# Minibinder design against a Marinimicrobia transcriptional regulator

The target is a transcriptional regulator from Candidatus Marinimicrobia, possibly a single domain of it.

Target sequence: MKQPRLHPEILTVLSNYSNRTELEDFLLDLLTPNEIVEIGNRWELIKLLVDGVPQRVIAKQLGISLGKISRGARELKYGHDGFKKALQFILTQSKTNPA

Starting binder sequence: QLVSAKKLKKAMKDYEKEYDISSFKSEDDVEDFVERFVVWFSKGGKGKGKPKPAEKYTDEEVEMVEIMYDYNMDKYLAKLAAQ

The predicted pose of the binder on its target:
Amino acid sequence: MKQPRLHPEILTVLSNYSNRTELEDFLLDLLTPNEIVEIGNRWELIKLLVDGVPQRVIAKQLGISLGKISRGARELKYGHDGFKKALQFILTQSKTNPA
Amino acid sequence: QLVSAKKLKKAMKDYEKEYDISSFKSEDDVEDFVERFVVWFSKGGKGKGKPKPAEKYTDEEVEMVEIMYDYNMDKYLAKLAAQ
């Protein structure tokens, strides 16, 4: 199955930021307010799916449709492993700064 | 699995005769269509189907949504790739 590719210049820009404020400024200019909200919800639902939370519980907790959760589940099963790698990165940062 | 994917895909063809799925304009359309289909199917193939609040879906319906989302998303992505 063919999938769309990100514009190469966008990848270049995203991968070259070292300042979180500059990165966020770029993303805020690039994305609509609705897209910003959806990205946040998608990250949260991915974490809950990996933790084994039932889909109906996730939907109620985040106030999103079952269909949007199914999209997240599909990306975990058949995606590019990008969410898994990102989650491992966040978990590694938590271990270097434990509570 | 709680539900037969083969039975759902067959029923989907009947549902498509009444609701043209070739009009998907975004992934949001796939999400909405799949929930409507599952409600329609659960009612014995009657009515239009209306998405329910998430807590109202049964375990079987949750599985149906997952199966049919994957199926219809494959179709939608194939359509995009052909453009």
């Amino acid at each position: 199955m063919k999938q769309p590719r990100l514009h190469p210049e966008i990848l270049t820009v995203l991968s070259n930021y070292s300042n979180r404020t500059e990165l966020e400024d770029f993303l805020l200019d690039l994305l609509t307010p609705n897209e910003i909200v959806e990205i946040g919800n998608r990250w949260e639902l991915i974490k809950l799916l990996v933790d084994g939370v039932p889909q109906r519980v996730i939907a109620k907790q985040l106030g999103i449709s079952l269909g949007k959760i199914s999209r997240g589940a599909r990306e975990l099963k058949y995606g590019h492993d990008g969410f898994k790698k990102a989650l491992q990165f966040i978990l590694t940062q938590s271990k270097t700064n434990p509570a | 699995q709680l539900v037969s994917a083969k039975k759902l895909k067959k029923a989907m063809k009947d549902y498509e005769k009444e609701y043209d799925i070739s009009s998907f304009k975004s992934e949001d359309d796939v999400e909405d269509f799949v929930e409507r289909f599952v409600v329609w199917f659960s009612k014995g193939g009657k009515g239009k189907g209306k998405p329910k609040p998430a807590e109202k879906y049964t375990d079987e319906e949750v599985e149906m949504v997952e199966i049919m989302y994957d199926y219809n998303m494959d179709k939608y992505l194939a359509k995009l790739a052909a453009q």

All structures and binding outcomes here are computed predictions, not assay results.

## Helix 3 and the target's Q55 to R74 stretch

The first variant makes the mutation V62S in the binder's helix 3, and predicted binding is unchanged from the starting design. The valine rests against target Q55, R56 and L66, which the smaller, polar serine only grazes. This suggests that close nonpolar contact at position 62 contributes little here. The starting design remains the running best.

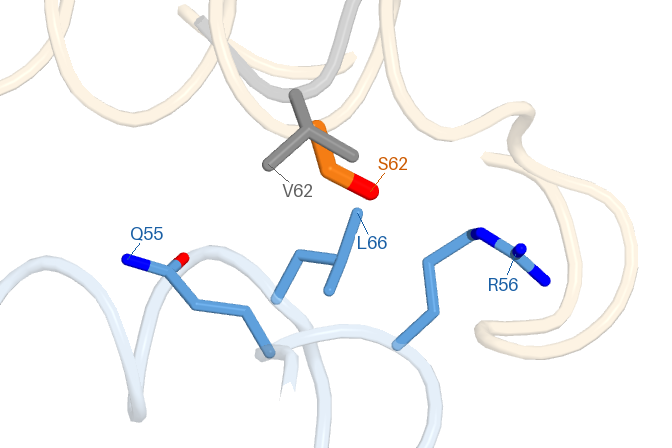
V62S beside target Q55, R56 and L66, with the old side chain in gray, the new one in orange and target residues in blue. Each close-up shows one of several predicted models, with close polar atoms joined by dashes; only those that persist from model to model count as bonds in the text.

Y69M, further along helix 3, is predicted to improve binding. The tyrosine lies against target S70, R71 and R74, while the methionine keeps S70 and R71 and trades R74 for G67. Binder E31 gains a salt bridge with target R71 and binder E35 reaches target L66, although the backbone of binder D70 loses its hydrogen bond to target R74. A flexible, nonpolar chain may fit beside the glycine better than a rigid ring, letting helix 2 settle closer. This variant becomes the running best.

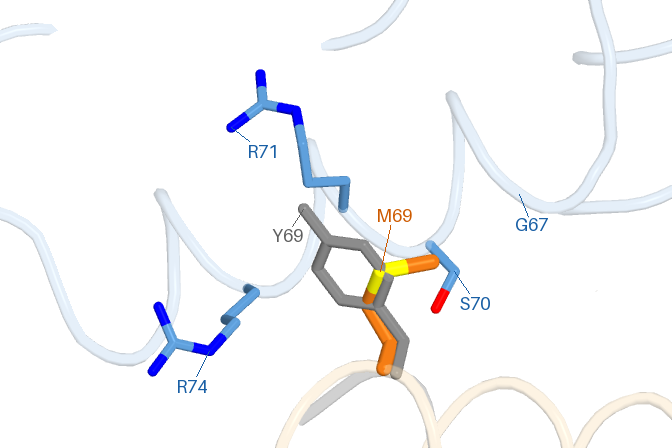
Y69M with target G67, S70, R71 and R74.

D59E is predicted to be tolerated, with no gain over the running best. Aspartate and glutamate both form a salt bridge with target R56, so the long arginine seems able to meet either acid. D59 stays.

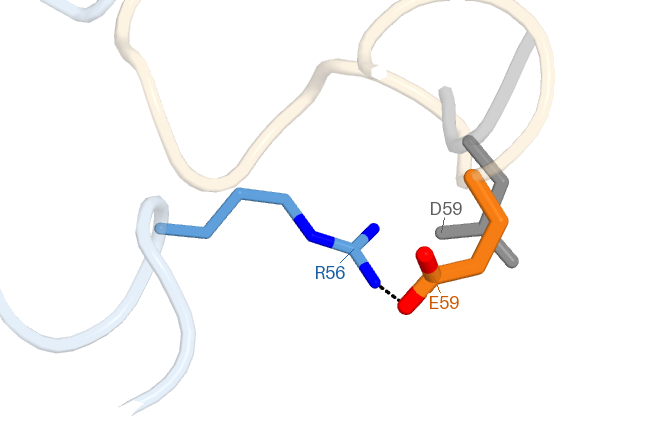
D59E with target R56.

With M69Q, predicted binding is sharply reduced. The methionine's contacts with target G67, S70 and R71 give way to a complex that cannot be modelled reliably. Glutamine is close to methionine in length, so polarity is the likelier problem: an amide is costly to bury without hydrogen-bond partners. M69 is kept.

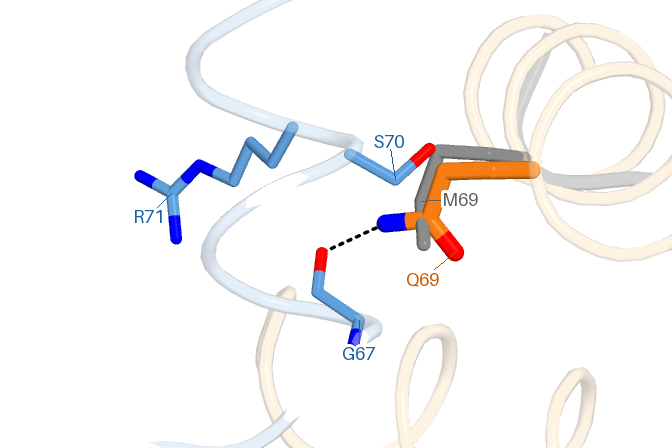
M69Q with target G67, S70 and R71.

## The edges of the interface

A81F, near the end of helix 3, leaves predicted binding unchanged. The alanine only brushes target M1 and K2, whereas the phenylalanine spreads across M1, K2, Q3 and P4. The target's N-terminus may be too mobile for the extra contact to count, and the mutation is not kept.

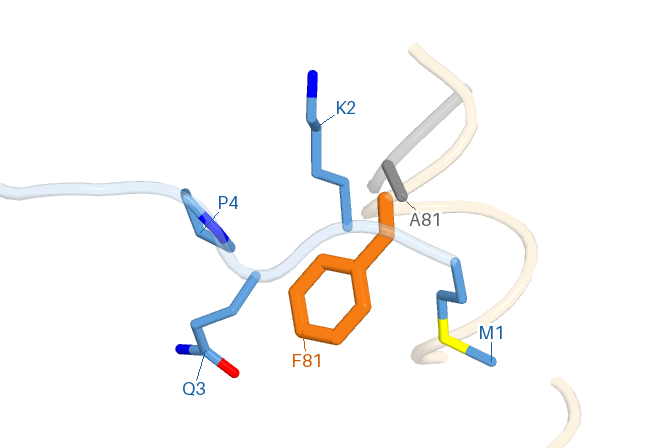
A81F with target M1, K2, Q3 and P4.

E55Q, in the binder's loop before helix 3, also has a neutral predicted effect. The glutamate has only a glancing contact with target K60, and the glutamine is similarly distant from R56 and K60. With neither side chain really engaged, the charge appears to matter little. E55 remains.

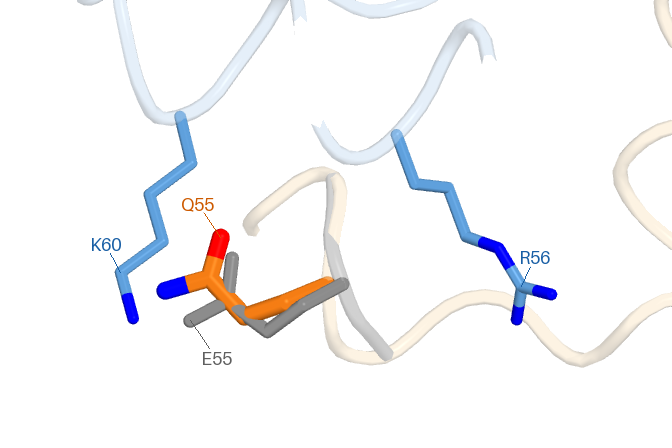
E55Q with target R56 and K60.

The next variant combines E27W, E55Q and D74V, and comes out behind in the prediction. In the running best, binder E27 on helix 2 lies against target R71 and binder D74 forms a salt bridge with target R74. The variant has no dependable placement, so its new contacts cannot be read. Since E55Q is tolerated alone, suspicion falls on the hydrophobic replacements beside the arginines, but their effects cannot be separated. None of the three is adopted.

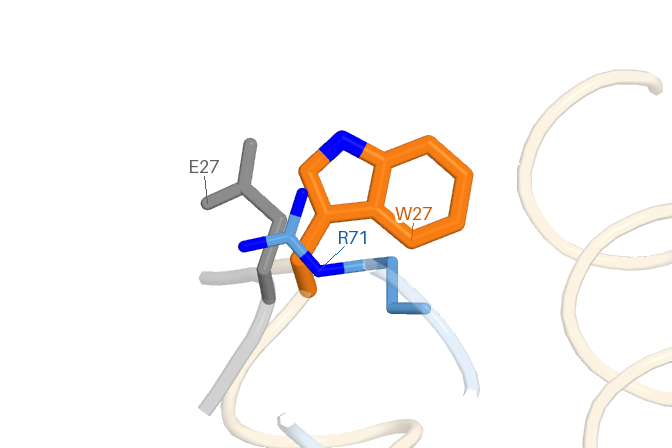
E27W with target R71.

## Position 69 and the loop before helix 3

M69N is predicted to be severely damaging. As with glutamine, the binder no longer finds a convincing position on the target. Asparagine is shorter than methionine and a poorer helix former, but the poor showing of both amides suggests that the patch at target G67, S70 and R71 needs a largely nonpolar partner. M69 again stays.

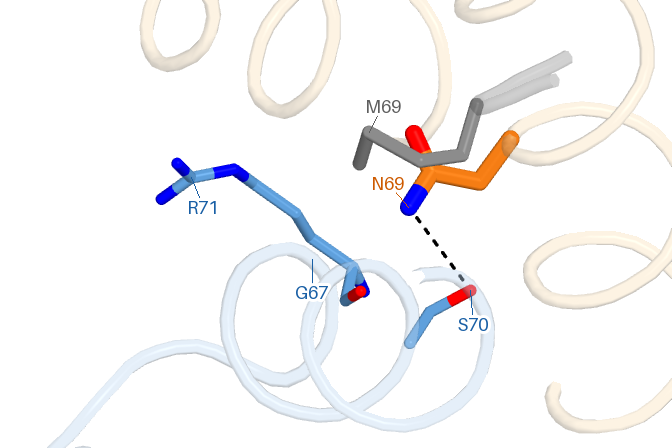
M69N with target G67, S70 and R71.

For Y57E, the predicted effect is negative. The tyrosine leans on target L66 while its backbone forms a hydrogen bond to target R56. The glutamate still meets L66, but that hydrogen bond disappears, as does the contact between binder E35 and L66. A new salt bridge from binder E27 to target R71 and a contact from binder V62 to target Q55 do not compensate. The ring probably covers the leucine better than a carboxylate can and helps position the loop, so Y57 is retained.

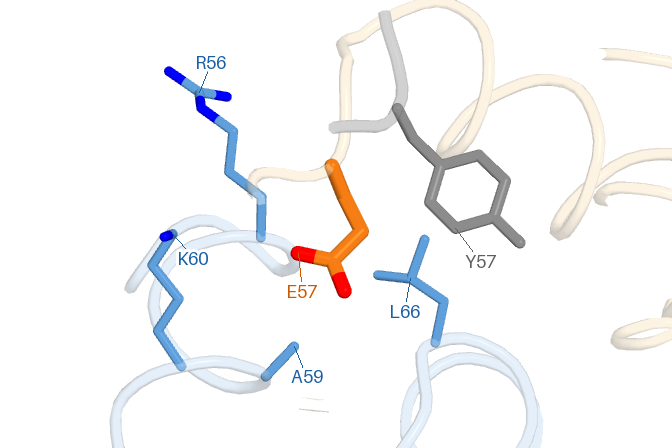
Y57E with target R56, A59, K60 and L66.

## The polar positions along helix 3

E66Q comes out ahead in the prediction. Like the glutamate, the glutamine forms a hydrogen bond with target Q55, but it also lies against target S70 and bonds to its backbone. An amide can donate a hydrogen bond to a backbone carbonyl, which a carboxylate cannot, and this plausibly explains the gain. Elsewhere, binder V62 closes on target Q55 and binder L80 on target P4. Binder E35 loses a hydrogen bond to target S65, and binder D70 exchanges its salt bridge with target R74 for simple contact. E66Q joins Y69M in the running best.

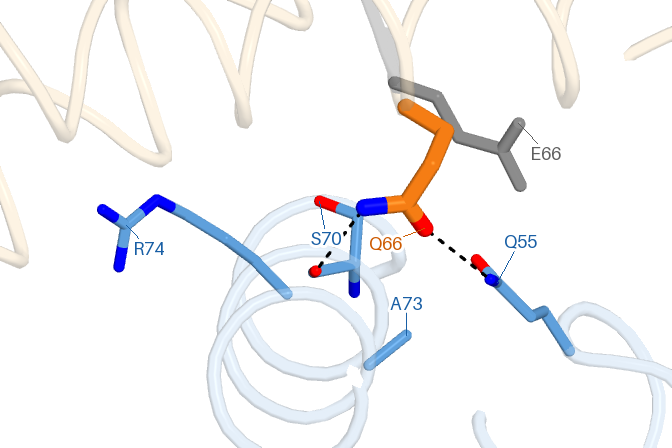
E66Q with target Q55, S70, A73 and R74.

Together, D70Y, D74S and A78Q are predicted to impair binding heavily. Beforehand, binder D70 sits against target R74, binder D74 pairs with its charge, and binder A78 skims target K2. Afterwards, the binding arrangement is too uncertain to describe. Removing both acids near R74 while adding a bulky ring could be responsible, though no single mutation can be blamed. The variant is set aside.

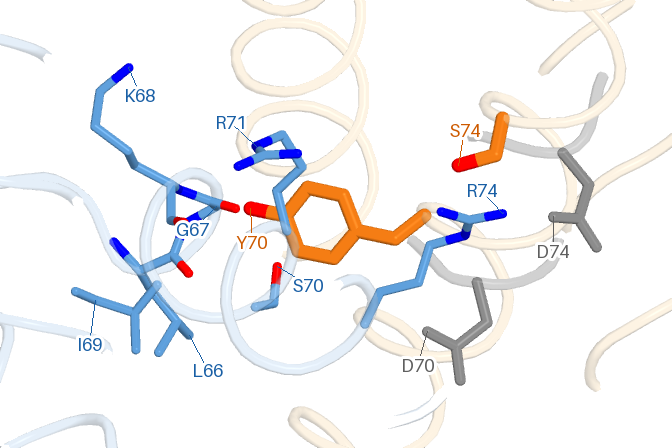
D70Y and D74S, with the variant laid onto the earlier design's pose, beside target L66, G67, K68, I69, S70, R71 and R74.

Predicted binding is reduced when D59E, V62A and Q66A are combined. Binder E59 makes no salt bridge with target R56 this time, A62 falls short of target Q55 and R56, and A66 lacks the hydrogen bonds to target Q55 and S70. The hydrogen bond from binder E35 to target S65 and the salt bridge from binder D70 to target R74 both return. Since D59E and a small residue at 62 were each tolerated earlier, losing Q66 is a plausible cause, but the mutations may also weaken this patch jointly. The running best stands.

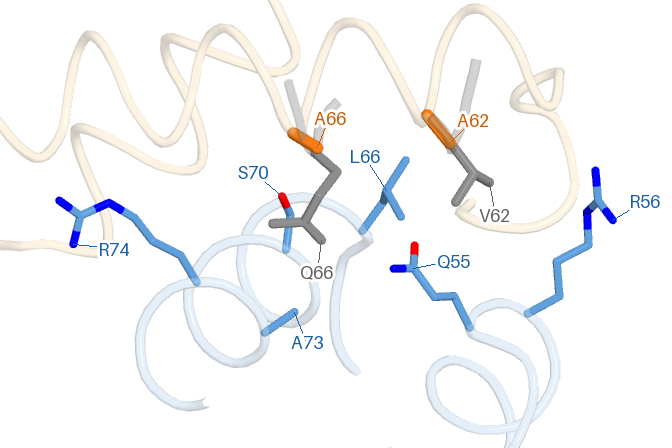
Q66A and V62A with target Q55, R56, L66, S70, A73 and R74.

L77E makes no appreciable difference to predicted binding. The leucine touches target Q3, while the glutamate instead forms a salt bridge with target R74, and binder Q66 adds a hydrogen bond to target S70. The gains and the loss may simply balance. L77 is kept for now.

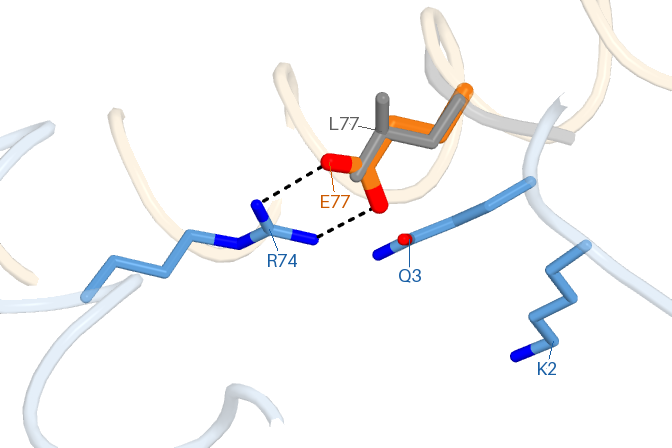
L77E with target K2, Q3 and R74.

The combination of D59S, D70V and L77Y falls far behind in the prediction. It replaces the binder residues that meet target R56, R74 and Q3, respectively, and yields no trustworthy model of the complex. Serine cannot form the salt bridge with R56, and valine brings an uncharged, branched side chain to R74. This is another large predicted loss involving D70, though again in company with other mutations. None is carried forward.

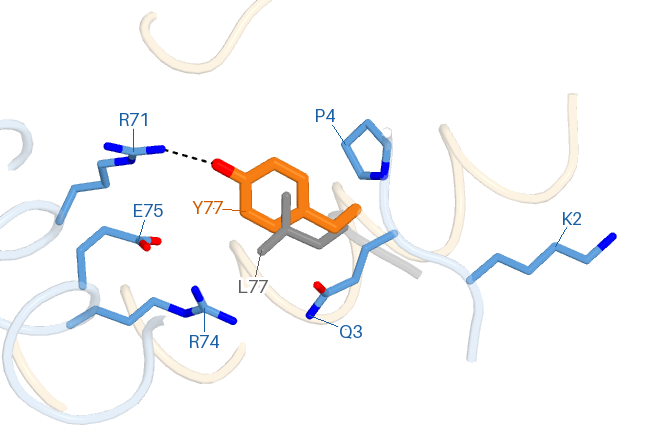
L77Y with target K2, Q3, P4, R71, R74 and E75.

## Helix 1 and the residues facing target R71 and R74

M12S, in helix 1, is predicted to be tolerated without benefit. Neither methionine nor serine makes a lasting contact with the target, which fits the lack of effect. M12 stays.

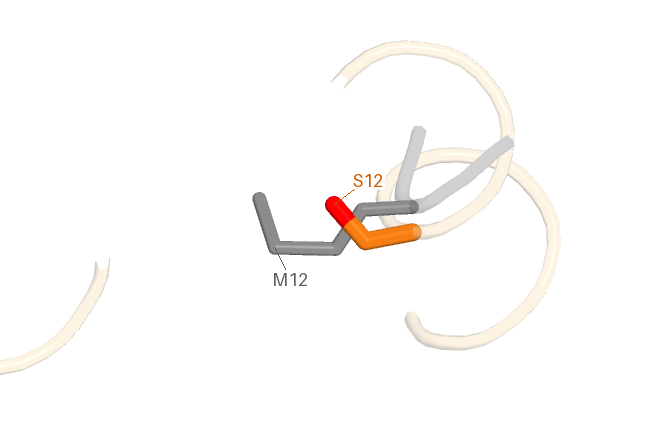
M12S, with no target residue close enough to be drawn.

With E31D, D74Q and L77I, predicted binding is improved. The shorter D31 still lies against target G67, K68 and R71 and keeps the salt bridge with R71, but the bridges to target K68 from binder positions 31 and 28 are lost. Binder Q74 gives up the salt bridge with target R74, and I77 takes over the leucine's contact with target Q3. Binder D70 regains its backbone hydrogen bond to target R74 and now reaches target Y78. The helices may seat better, although the contacts do not show which mutation is responsible. All three enter the running best.

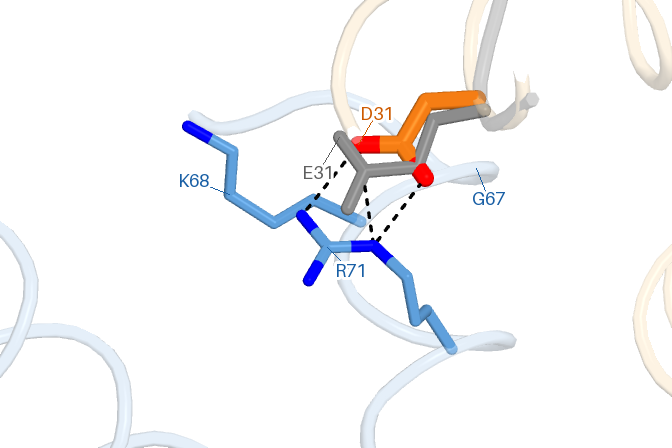
E31D with target G67, K68 and R71.

Reverting one of them with Q74D leaves predicted binding unchanged. The aspartate restores the salt bridge with target R74 and touches target M1, while the backbone hydrogen bond from binder D70 to R74 is lost. Glutamine at 74 therefore seems unnecessary for the preceding gain, which points to E31D, L77I or both. The running best keeps Q74.

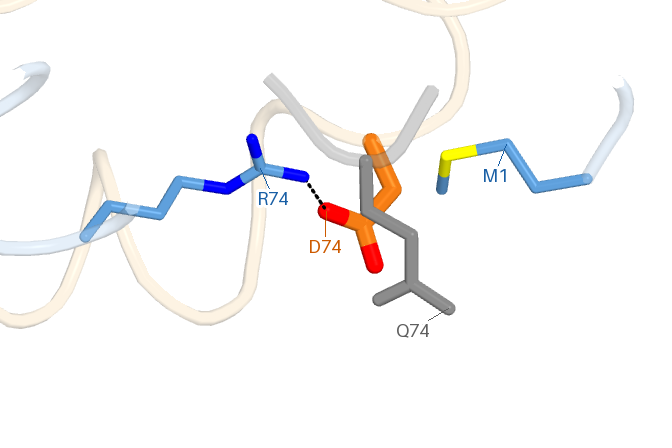
Q74D with target M1 and R74.

A5E, K56E and Q74D together come out level with the running best in the prediction. Binder positions 5 and 56 have no persistent target contact before or after, and D74 again pairs with target R74. Binder Q66 gains a hydrogen bond to target S70, but the D70 backbone bond goes, along with the contacts from binder D31 to target K68 and binder A81 to target K2. Extra negative charge away from the interface appears to offer nothing, and the variant is not adopted.

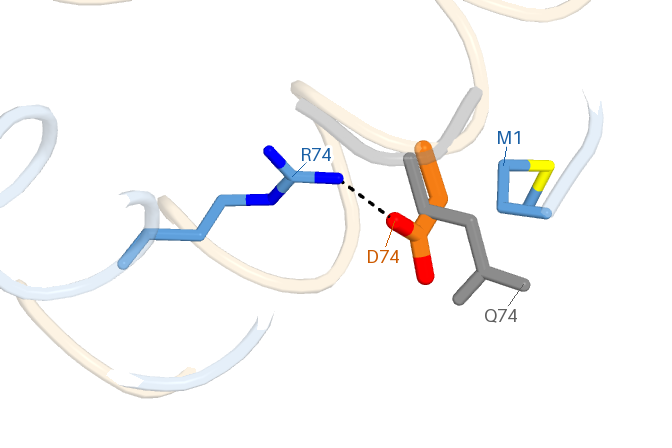
Q74D, as modelled in this variant, with target M1 and R74.

## The resulting complex

The best design overall carries E31D, E66Q, Y69M, D74Q and L77I. Its predicted binding is greatly improved over the start, and its interface is modelled with confidence.

Final binder sequence: QLVSAKKLKKAMKDYEKEYDISSFKSEDDVDDFVERFVVWFSKGGKGKGKPKPAEKYTDEEVEMVQIMMDYNMQKYIAKLAAQ

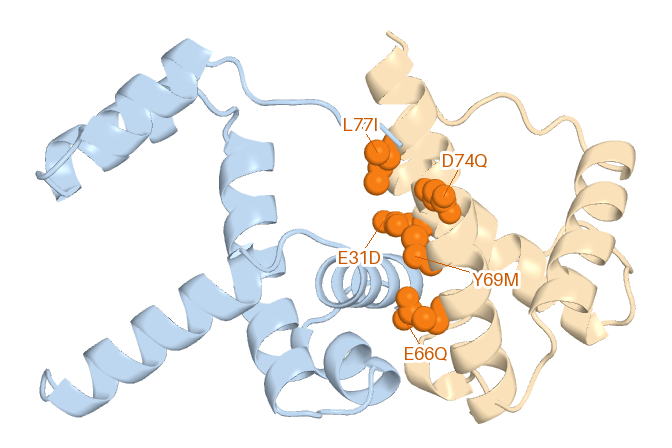
The whole final complex, with the target in pale blue, the binder in pale orange and side chains that differ from the start as orange spheres.

## What the target wants from a binder

The predictions favor a flexible, nonpolar side chain at binder position 69, against target G67, S70 and R71. Methionine does better there than tyrosine, and far better than either amide. At binder position 66 they favor glutamine, which bonds to target Q55 and the backbone of S70. Binder Y57 is worth keeping for its contact with target L66 and its backbone bond to R56.

Around this center, the best modelled design sets acids against the target's arginines: binder D31 at R71, D59 at R56 and D70 at R74. Binder E35 bonds to the backbone of target G67, and binder V65 and M73 add nonpolar contact with target L66 and with R71 and R74, respectively. The value of most of these is inferred from structures or combined mutations, as is that of binder I77 against target Q3.

The predictions leave room for serine at binder position 62, either acid at 59, and glutamine or aspartate at 74. They argue against amides at 69 and glutamate at 57 and, less certainly, against alanine at 66 or replacing the acids at 27 and 70 with hydrophobic residues. Neither an added salt bridge to target R74 nor more bulk against the target's N-terminus is enough on its own to improve predicted binding.